User: The target is the potassium transporter TrkA: MAGQVPITETPLPGIGTQYTLSTTAGRAISVVAGRDGVRRIAFYNVDDPDACGPGVRLTRAEALALAELLAED
The starting antibody Fv, with heavy (HC) and light (LC) chains each numbered sequentially, is: VH: EVQLVESGGGLVQPGGSLRLSCAASGYTFDSYAINWVRQAPGKGLEWVGDILILFDIINYNQNFKDRFTISRDKSKNTAYLQMNSLRAEDTAVYYCARIDYFSPPGHIPFYWGQGTLVTVSS VL: DIQMTQSPSSLSASVGDRVTITCRASESLIFDGTIVLNWFQQKPGKAPKLLIYSVSKLESGVPSRFSGSGSGTDFTLTISSLQPEDFATYYCHQMVSYPRAFGQGTKVEIK

Predicted structure:
């Protein structure tokens, strides 16, 4: 998967910004980057996003660690 | 089309509790919040709180934070307002309003229910 | 917390009049370069209805006699030629920060 994957950015006034990545399998990953430094991640089916479980709340340090893990070969 | 139906209003004595429901129908968008707004008889609109549905990010008007709790049931597309320790001044029509956030940002649709009356009286 | 103050609290006008309602915020309503100020119309016994979003953008189905303007902290709703169905209460509303807030309302009555 080289090159750019489309990411939707949605401003959330008073909260931060929501970023959404869609996959080819009909699923999505959304991240809320709060202005307080907290990151929240949710994984869901595009057809029924409200059925997902609670998102995972990450500190900034946890988010950086996750990013490092995802970038490993 | 998005439709919102509030329920759970009624007459309650001071110190009592009620749970209001806001049932939504329709397709989900990129992101949306359910807001609770109340209006006392002859008075203006007062924001109570909201919930960003996908992430359960909840914010309150501080005047209510100790007595009111906002939650949701993901499987039923329903938001709740739990009201405890009710006082006469809590008498109002309670509205829910769905606010959709889009990308690119611009149009911010507001969908209002018709309201449910809560009367707090001896 | 951002205080929202409308002026006047009420007014009487005749059909065909130009009506102007002001809304002042105690702090700037800019979020990421966008002003998040809305106007609602409410008729007795009914839920509010969105008229204008983002200061000046008309909601779908809202007549062009409604317009909004303003900057930073000072905002105006204008009805260029008042119609019988425009007699209502109007609220400004900010979504730039928490807590969200409405103005106290401006009641427009028939003269």
């Amino acid at each position: 998967m080289a090159g750019q994957v489309p990411i939707t950015e949605t401003p959330l006034p008073g909260i931060g910004t929501q970023y959404t990545l869609s996959t080819t399998a009909g699923r999505a990953i959304s991240v809320v980057a709060g202005r307080d430094g907290v990151r929240r991640i949710a994984f869901y089916n595009v057809d029924d996003p409200d059925a997902c479980g609670p998102g995972v709340r990450l500190t900034r340090a946890e988010a950086l660690a996750l990013a490092e893990l995802l970038a490993e070969d | 089309e998005v439709q919102l139906v509030e329920s759970g209003g009624g007459l309650v004595q001071p110190g009592g509790s009620l749970r209001l429901s806001c049932a939504a129908s329709g397709y989900t968008f990129d992101s949306y919040a359910i807001n609770w707004v109340r209006q006392a008889p002859g008075k203006g609109l007062e924001w109570v709180g909201d919930i960003l549905i996908l992430f359960d990010i909840i914010n309150y008007n501080q005047n209510f934070k100790d007595r009111f709790t906002i939650s949701r049931d993901k499987s039923k597309n329903t938001a709740y307002l739990q009201m405890n320790s009710l006082r006469a001044e809590d008498t109002a029509v309670y509205y829910c309003a769905r606010i959709d956030y889009f990308s690119p940002p611009g149009h911010i649709p507001f969908y209002w229910g018709q309201g449910t009356l809560v009367t707090v009286s001896s | 917390d951002i205080q929202m103050t409308q002026s006047p609290s009420s007014l009487s006008a005749s059909v065909g009049d130009r009506v102007t309602i002001t809304c002042r915020a105690s702090e700037s309503l800019i979020f990421d370069g966008t002003i998040v100020l809305n106007w609602f119309q409410q008729k007795p016994g009914k839920a509010p209805k969105l008229l204008i979003y983002s200061v000046s953008k008309l909601e779908s189905g809202v007549p062009s006699r409604f317009s909004g303007s303003g900057s930073g902290t000072d905002f105006t709703l204008t009805i260029s030629s008042l119609q019988p169905e425009d007699f209502a209460t109007y609220y400004c509303h900010q979504m730039v920060s928490y807590p969200r807030a409405f103005g106290q309302g401006t009641k427009v009555e028939i003269k």
All structures and binding outcomes here are computed, not measured.

How would HC S103→P + LC F31→Y change the interaction with the target?

Model: It is predicted to weaken it greatly. HC S103 starts out hydrogen-bonded to the target's E9 backbone, while LC F31 rests against target L12, P13 and R35. The variant cannot be placed reliably, so the cause is unclear. The starting design remains the parent sequence.

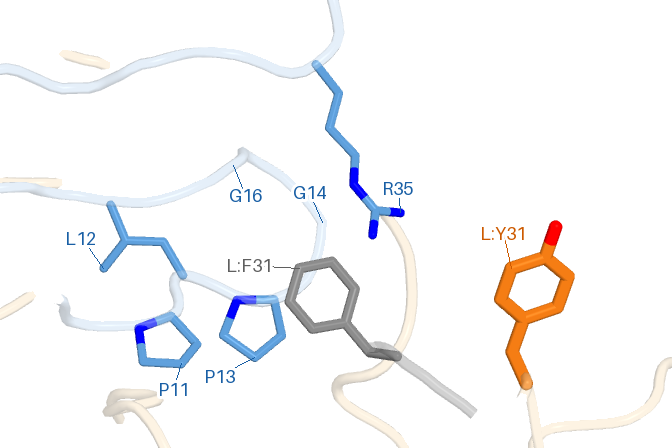
LC F31→Y overlaid on the earlier pose, with the old side chain gray, the new one orange, and target residues including L12, P13 and R35 blue. In every panel, a dashed line is a polar contact in that particular model; the text counts only contacts that most of the models share.

User: With HC D30→P + LC F31→Y, is binding tightened or loosened?

Model: Tightened, by prediction, and this becomes the parent sequence. HC P30 trades a backbone hydrogen bond to target Q18 for packing against Y44 and P49. LC Y31 keeps its ring contacts and adds hydrogen bonds to the target backbone at L12 and G16. This makes HC S103→P the likelier culprit in the previous step, perhaps through loop distortion, since the bond to target E9 disappears here too.

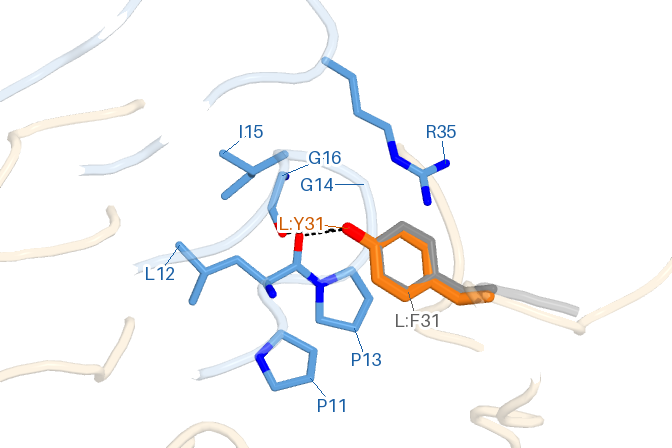
LC F31→Y beside target L12, P13, G16 and R35.

User: Describe the binding consequence of HC I53→S + LC M95→V.

Model: Negligible, as modelled. Before and after, HC 53 only grazes target D50 and LC 95 only grazes P13. New contacts elsewhere, including a salt bridge from HC R72 to target D50, bring no clear gain. The parent sequence stays.

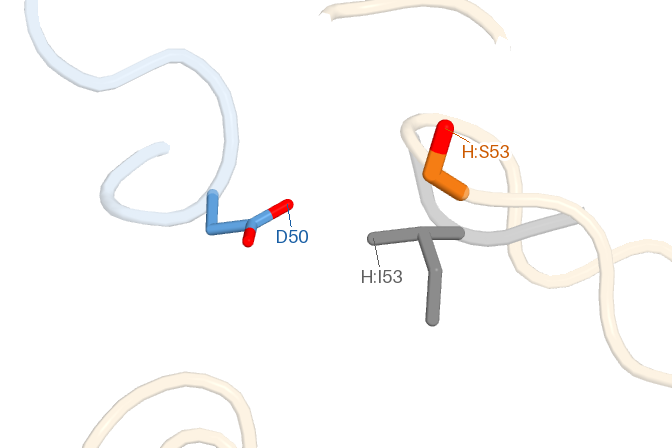
HC I53→S near target D50.

User: Consider LC Y31→F + LC Y98→F. Does it raise, lower or preserve binding?

Model: It roughly preserves predicted binding and is not adopted. Both rings keep their packing, LC 98 against target G14 and I15, while LC 31 loses its hydrogen bonds. The hydroxyls therefore seem dispensable.

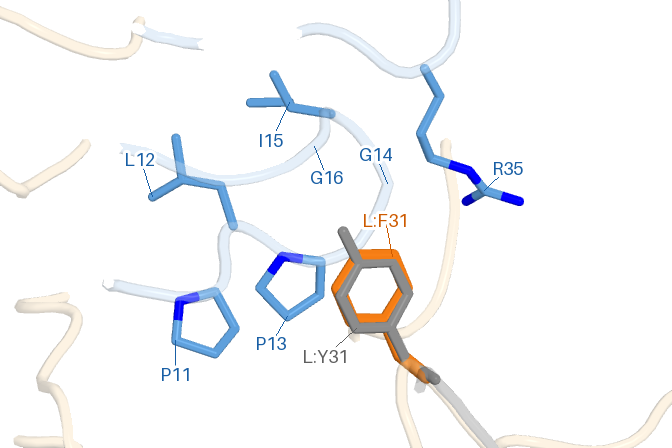
LC Y31→F beside target L12, P13, G16 and R35.

User: Where does HC Y101→Q + LC M95→I stand relative to the parent sequence?

Model: Behind it in predicted binding, so it is dropped. HC Y101 covers target L12 and P13, whereas glutamine hardly reaches P13. LC 95 stays peripheral. Losing a ring over that nonpolar patch is a plausible cause, though HC Y32 also lets go of target D50.

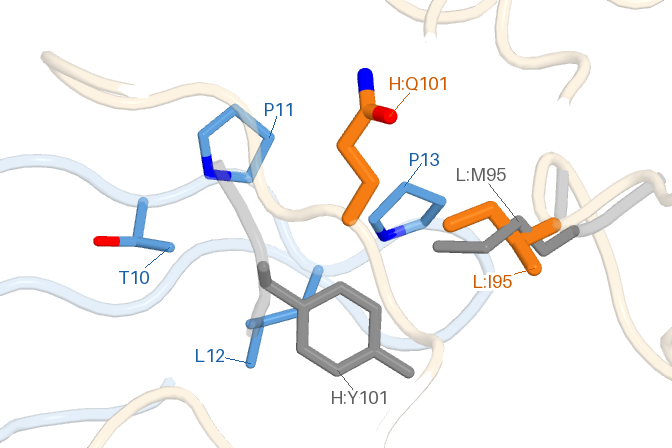
HC Y101→Q + LC M95→I near target T10 through P13.

User: How would HC P30→S + LC R100→Y change the interaction?

Model: It would weaken it sharply, according to the prediction, so neither mutation is kept. In the parent sequence, HC P30 lies against target Y44 and P49, and LC R100 hydrogen-bonds to the P13 backbone. Either loss could matter, but there is no dependable structure of the variant to tell.

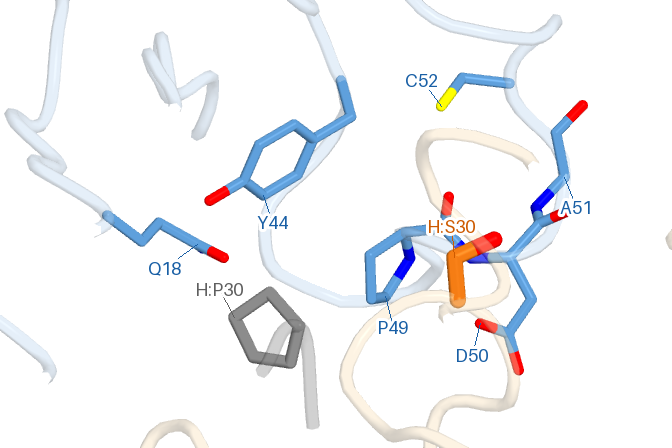
HC P30→S overlaid on the earlier pose, near target Q18, Y44 and P49.

User: Does HC P30→G + HC D56→N tighten or loosen binding?

Model: It loosens it, by the look of the prediction, and is set aside. Glycine gives up proline's contacts with target Y44 and P49, and HC 56 loses its faint touch on P54. HC Y32 also loses its hydrogen bond to target D50, possibly because glycine makes the loop more flexible.

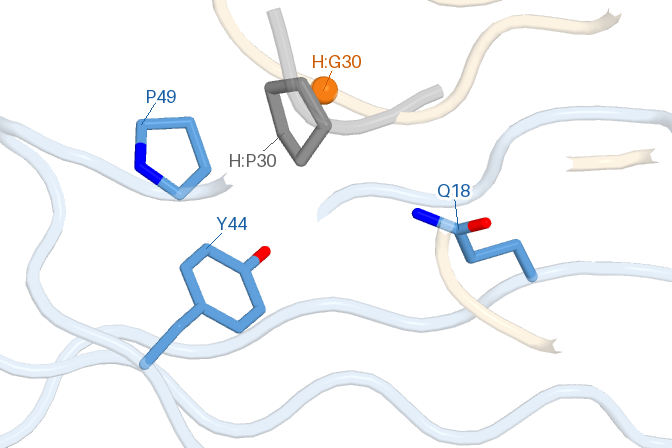
HC P30→G near target Q18, Y44 and P49.

User: Briefly, what is the consequence of LC Y31→V + LC Y98→W?

Model: A steep predicted decline, leaving the parent sequence in place. No trustworthy pose emerges. Valine may be too short to replace the ring against target L12, P13 and R35, or tryptophan too bulky beside G14 and I15.

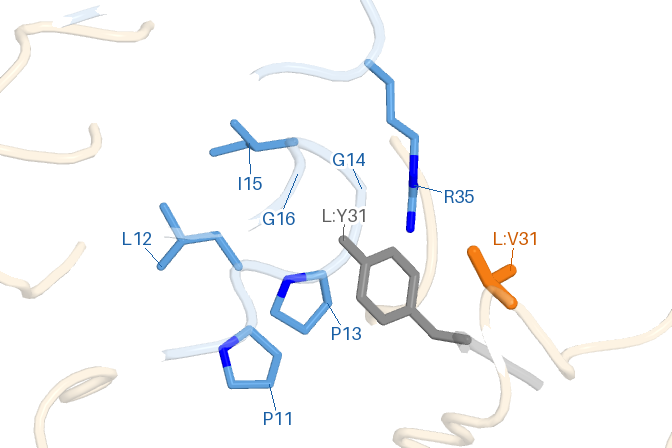
LC Y31→V beside target L12, P13, G16 and R35.

User: Consider HC P30→A + HC I57→Y. Is binding raised, lowered or preserved?

Model: About preserved, as computed, so the parent sequence stays. HC A30 contacts target P49 and D50, and HC Y57 meets I15 and R40 as isoleucine does. New backbone hydrogen bonds from HC F29 and A30 to target D50 may offset the bonds lost by HC S31 and Y32.

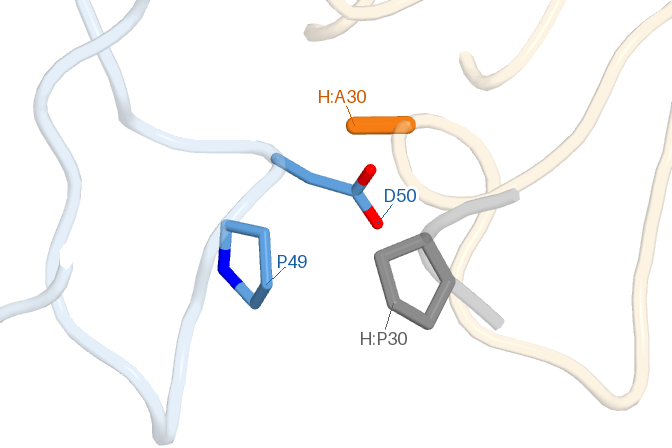
HC P30→A near target P49 and D50, with the old binder overlaid on the new pose.

User: Where does HC S31→D + HC D56→T stand against the parent sequence?

Model: Far behind in the prediction, and it is discarded. HC S31 hydrogen-bonds to target Q18, while HC D56 only brushes P54. A negative charge may be unwelcome in the loop facing target D50, but the variant's placement is too uncertain to confirm that.

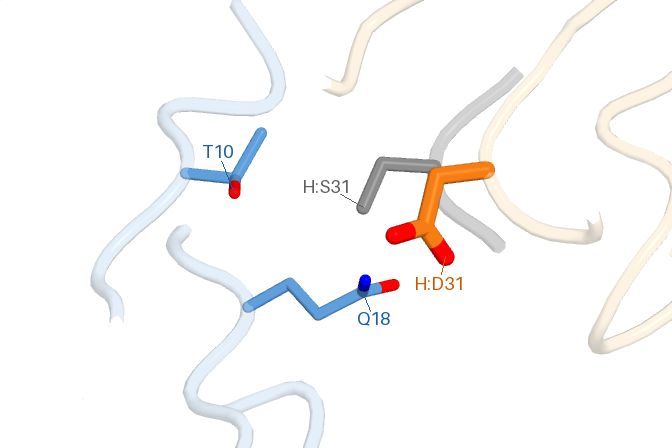
HC S31→D near target T10 and Q18.

User: How would LC V96→A + LC S97→D change the interaction?

Model: It is expected to strengthen it, and both mutations join the parent sequence. LC S97 scarcely meets target G14, whereas aspartate forms a salt bridge with R35. That charge pairing probably outweighs the backbone hydrogen bond lost between LC 96 and target G14, although this step does not separate the mutations.

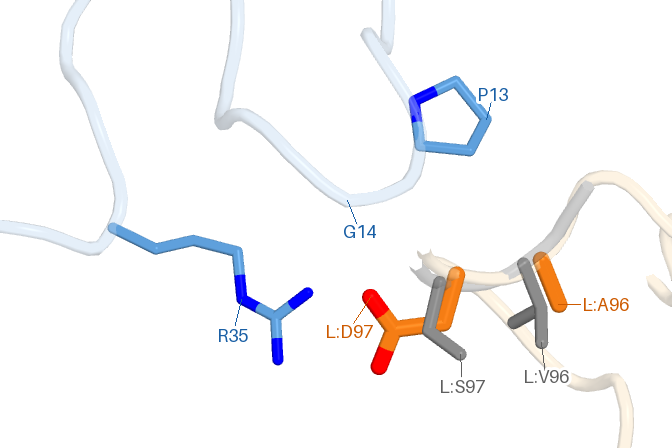
LC V96→A + LC S97→D beside target P13, G14 and R35.

User: With HC I57→L + HC Y101→F, is binding tightened or loosened?

Model: Seemingly neither, as modelled, and the pair is not carried forward. HC L57 still sits against target I15 and R40, and HC F101 against L12 and P13. Together with the glutamine result, this suggests that the ring at HC 101 matters more than its hydroxyl.

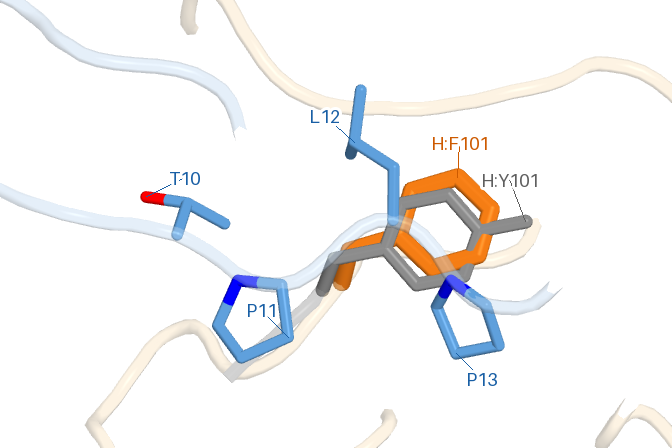
HC Y101→F beside target T10 through P13.

User: What follows from HC L54→Y + LC A96→W?

Model: Decline, by prediction, so the parent sequence holds. HC L54 nestles among target A42, Y44, P49 and C52, but tyrosine retains only Y44 and C52, and HC Y32 loses target D50. LC W96 adds bulk with only glancing contact. The site around HC 54 may suit a smaller side chain.

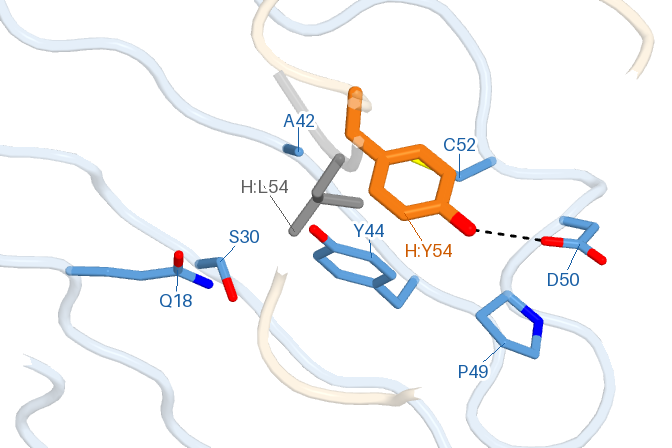
HC L54→Y among target A42, Y44, P49 and C52.

User: Consider HC F102→K + LC Y98→F. Does it raise, lower or preserve binding?

Model: It more or less preserves computed binding, and neither mutation is retained. HC 102 gives up its packing against target P11 and P13, while LC F98 keeps G14 and I15. The ring at HC 102 appears less important than its neighbor at HC 101.

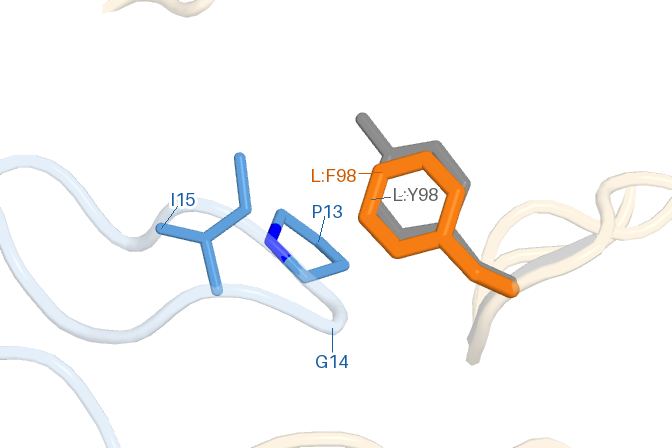
LC Y98→F beside target P13, G14 and I15.

User: Where does LC A96→R + LC D97→K stand relative to the parent sequence?

Model: Far behind in predicted binding, so it is rejected. LC K97 loses the salt bridge to target R35, and LC R96 brings a positive charge close to that same arginine. Attraction likely gives way to repulsion.

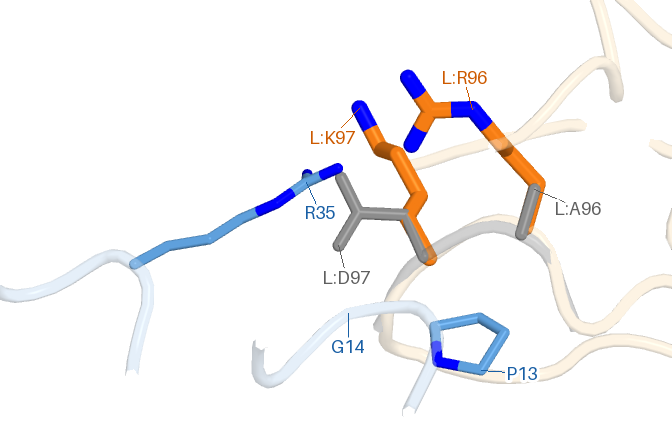
LC A96→R + LC D97→K beside target P13, G14 and R35.

User: Which design is best overall?

Model: The one carrying HC D30→P + LC F31→Y + LC V96→A + LC S97→D. It is predicted to bind better than the start, with moderate confidence in the modelled interface.

Its sequence is: VH: EVQLVESGGGLVQPGGSLRLSCAASGYTFPSYAINWVRQAPGKGLEWVGDILILFDIINYNQNFKDRFTISRDKSKNTAYLQMNSLRAEDTAVYYCARIDYFSPPGHIPFYWGQGTLVTVSS VL: DIQMTQSPSSLSASVGDRVTITCRASESLIYDGTIVLNWFQQKPGKAPKLLIYSVSKLESGVPSRFSGSGSGTDFTLTISSLQPEDFATYYCHQMADYPRAFGQGTKVEIK

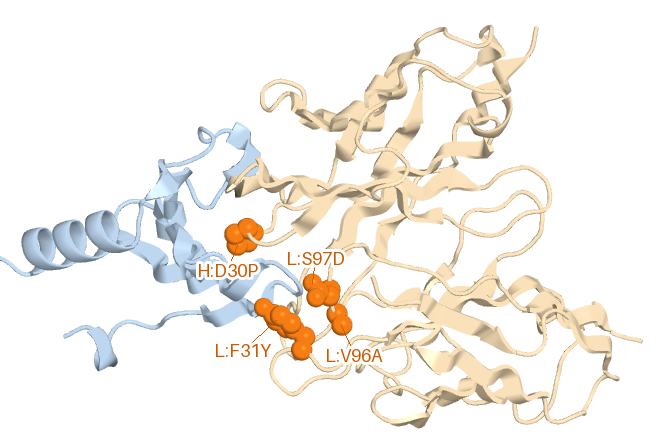
The final complex, with the target pale blue, the binder pale orange and the mutated side chains as orange spheres.

User: What does this target want from a binder?

Model: The predictions favor aromatic rings at HC 101, LC 31 and LC 98 around the target's L12 to I15 stretch, with phenylalanine or tyrosine both acceptable. They also favor aspartate at LC 97 opposite target R35, leucine at HC 54 against Y44 and C52, and proline or perhaps alanine at HC 30.

The modelled interface also rests on HC F55, never varied, against the target strands around V32 and A42, and on a sizeable hydrophobic or aromatic residue at HC 57. Hydrogen bonds run from HC S31 to target Q18, HC Y32 to D50, and LC R100 to the P13 backbone.

The predictions argue against positive charge at LC 96 and 97, removing the rings at HC 101 or LC 31, enlarging HC 54 or LC 98, glycine or serine at HC 30, aspartate at HC 31, and tyrosine at LC 100. Because the mutations come in pairs, each single-position preference remains an inference.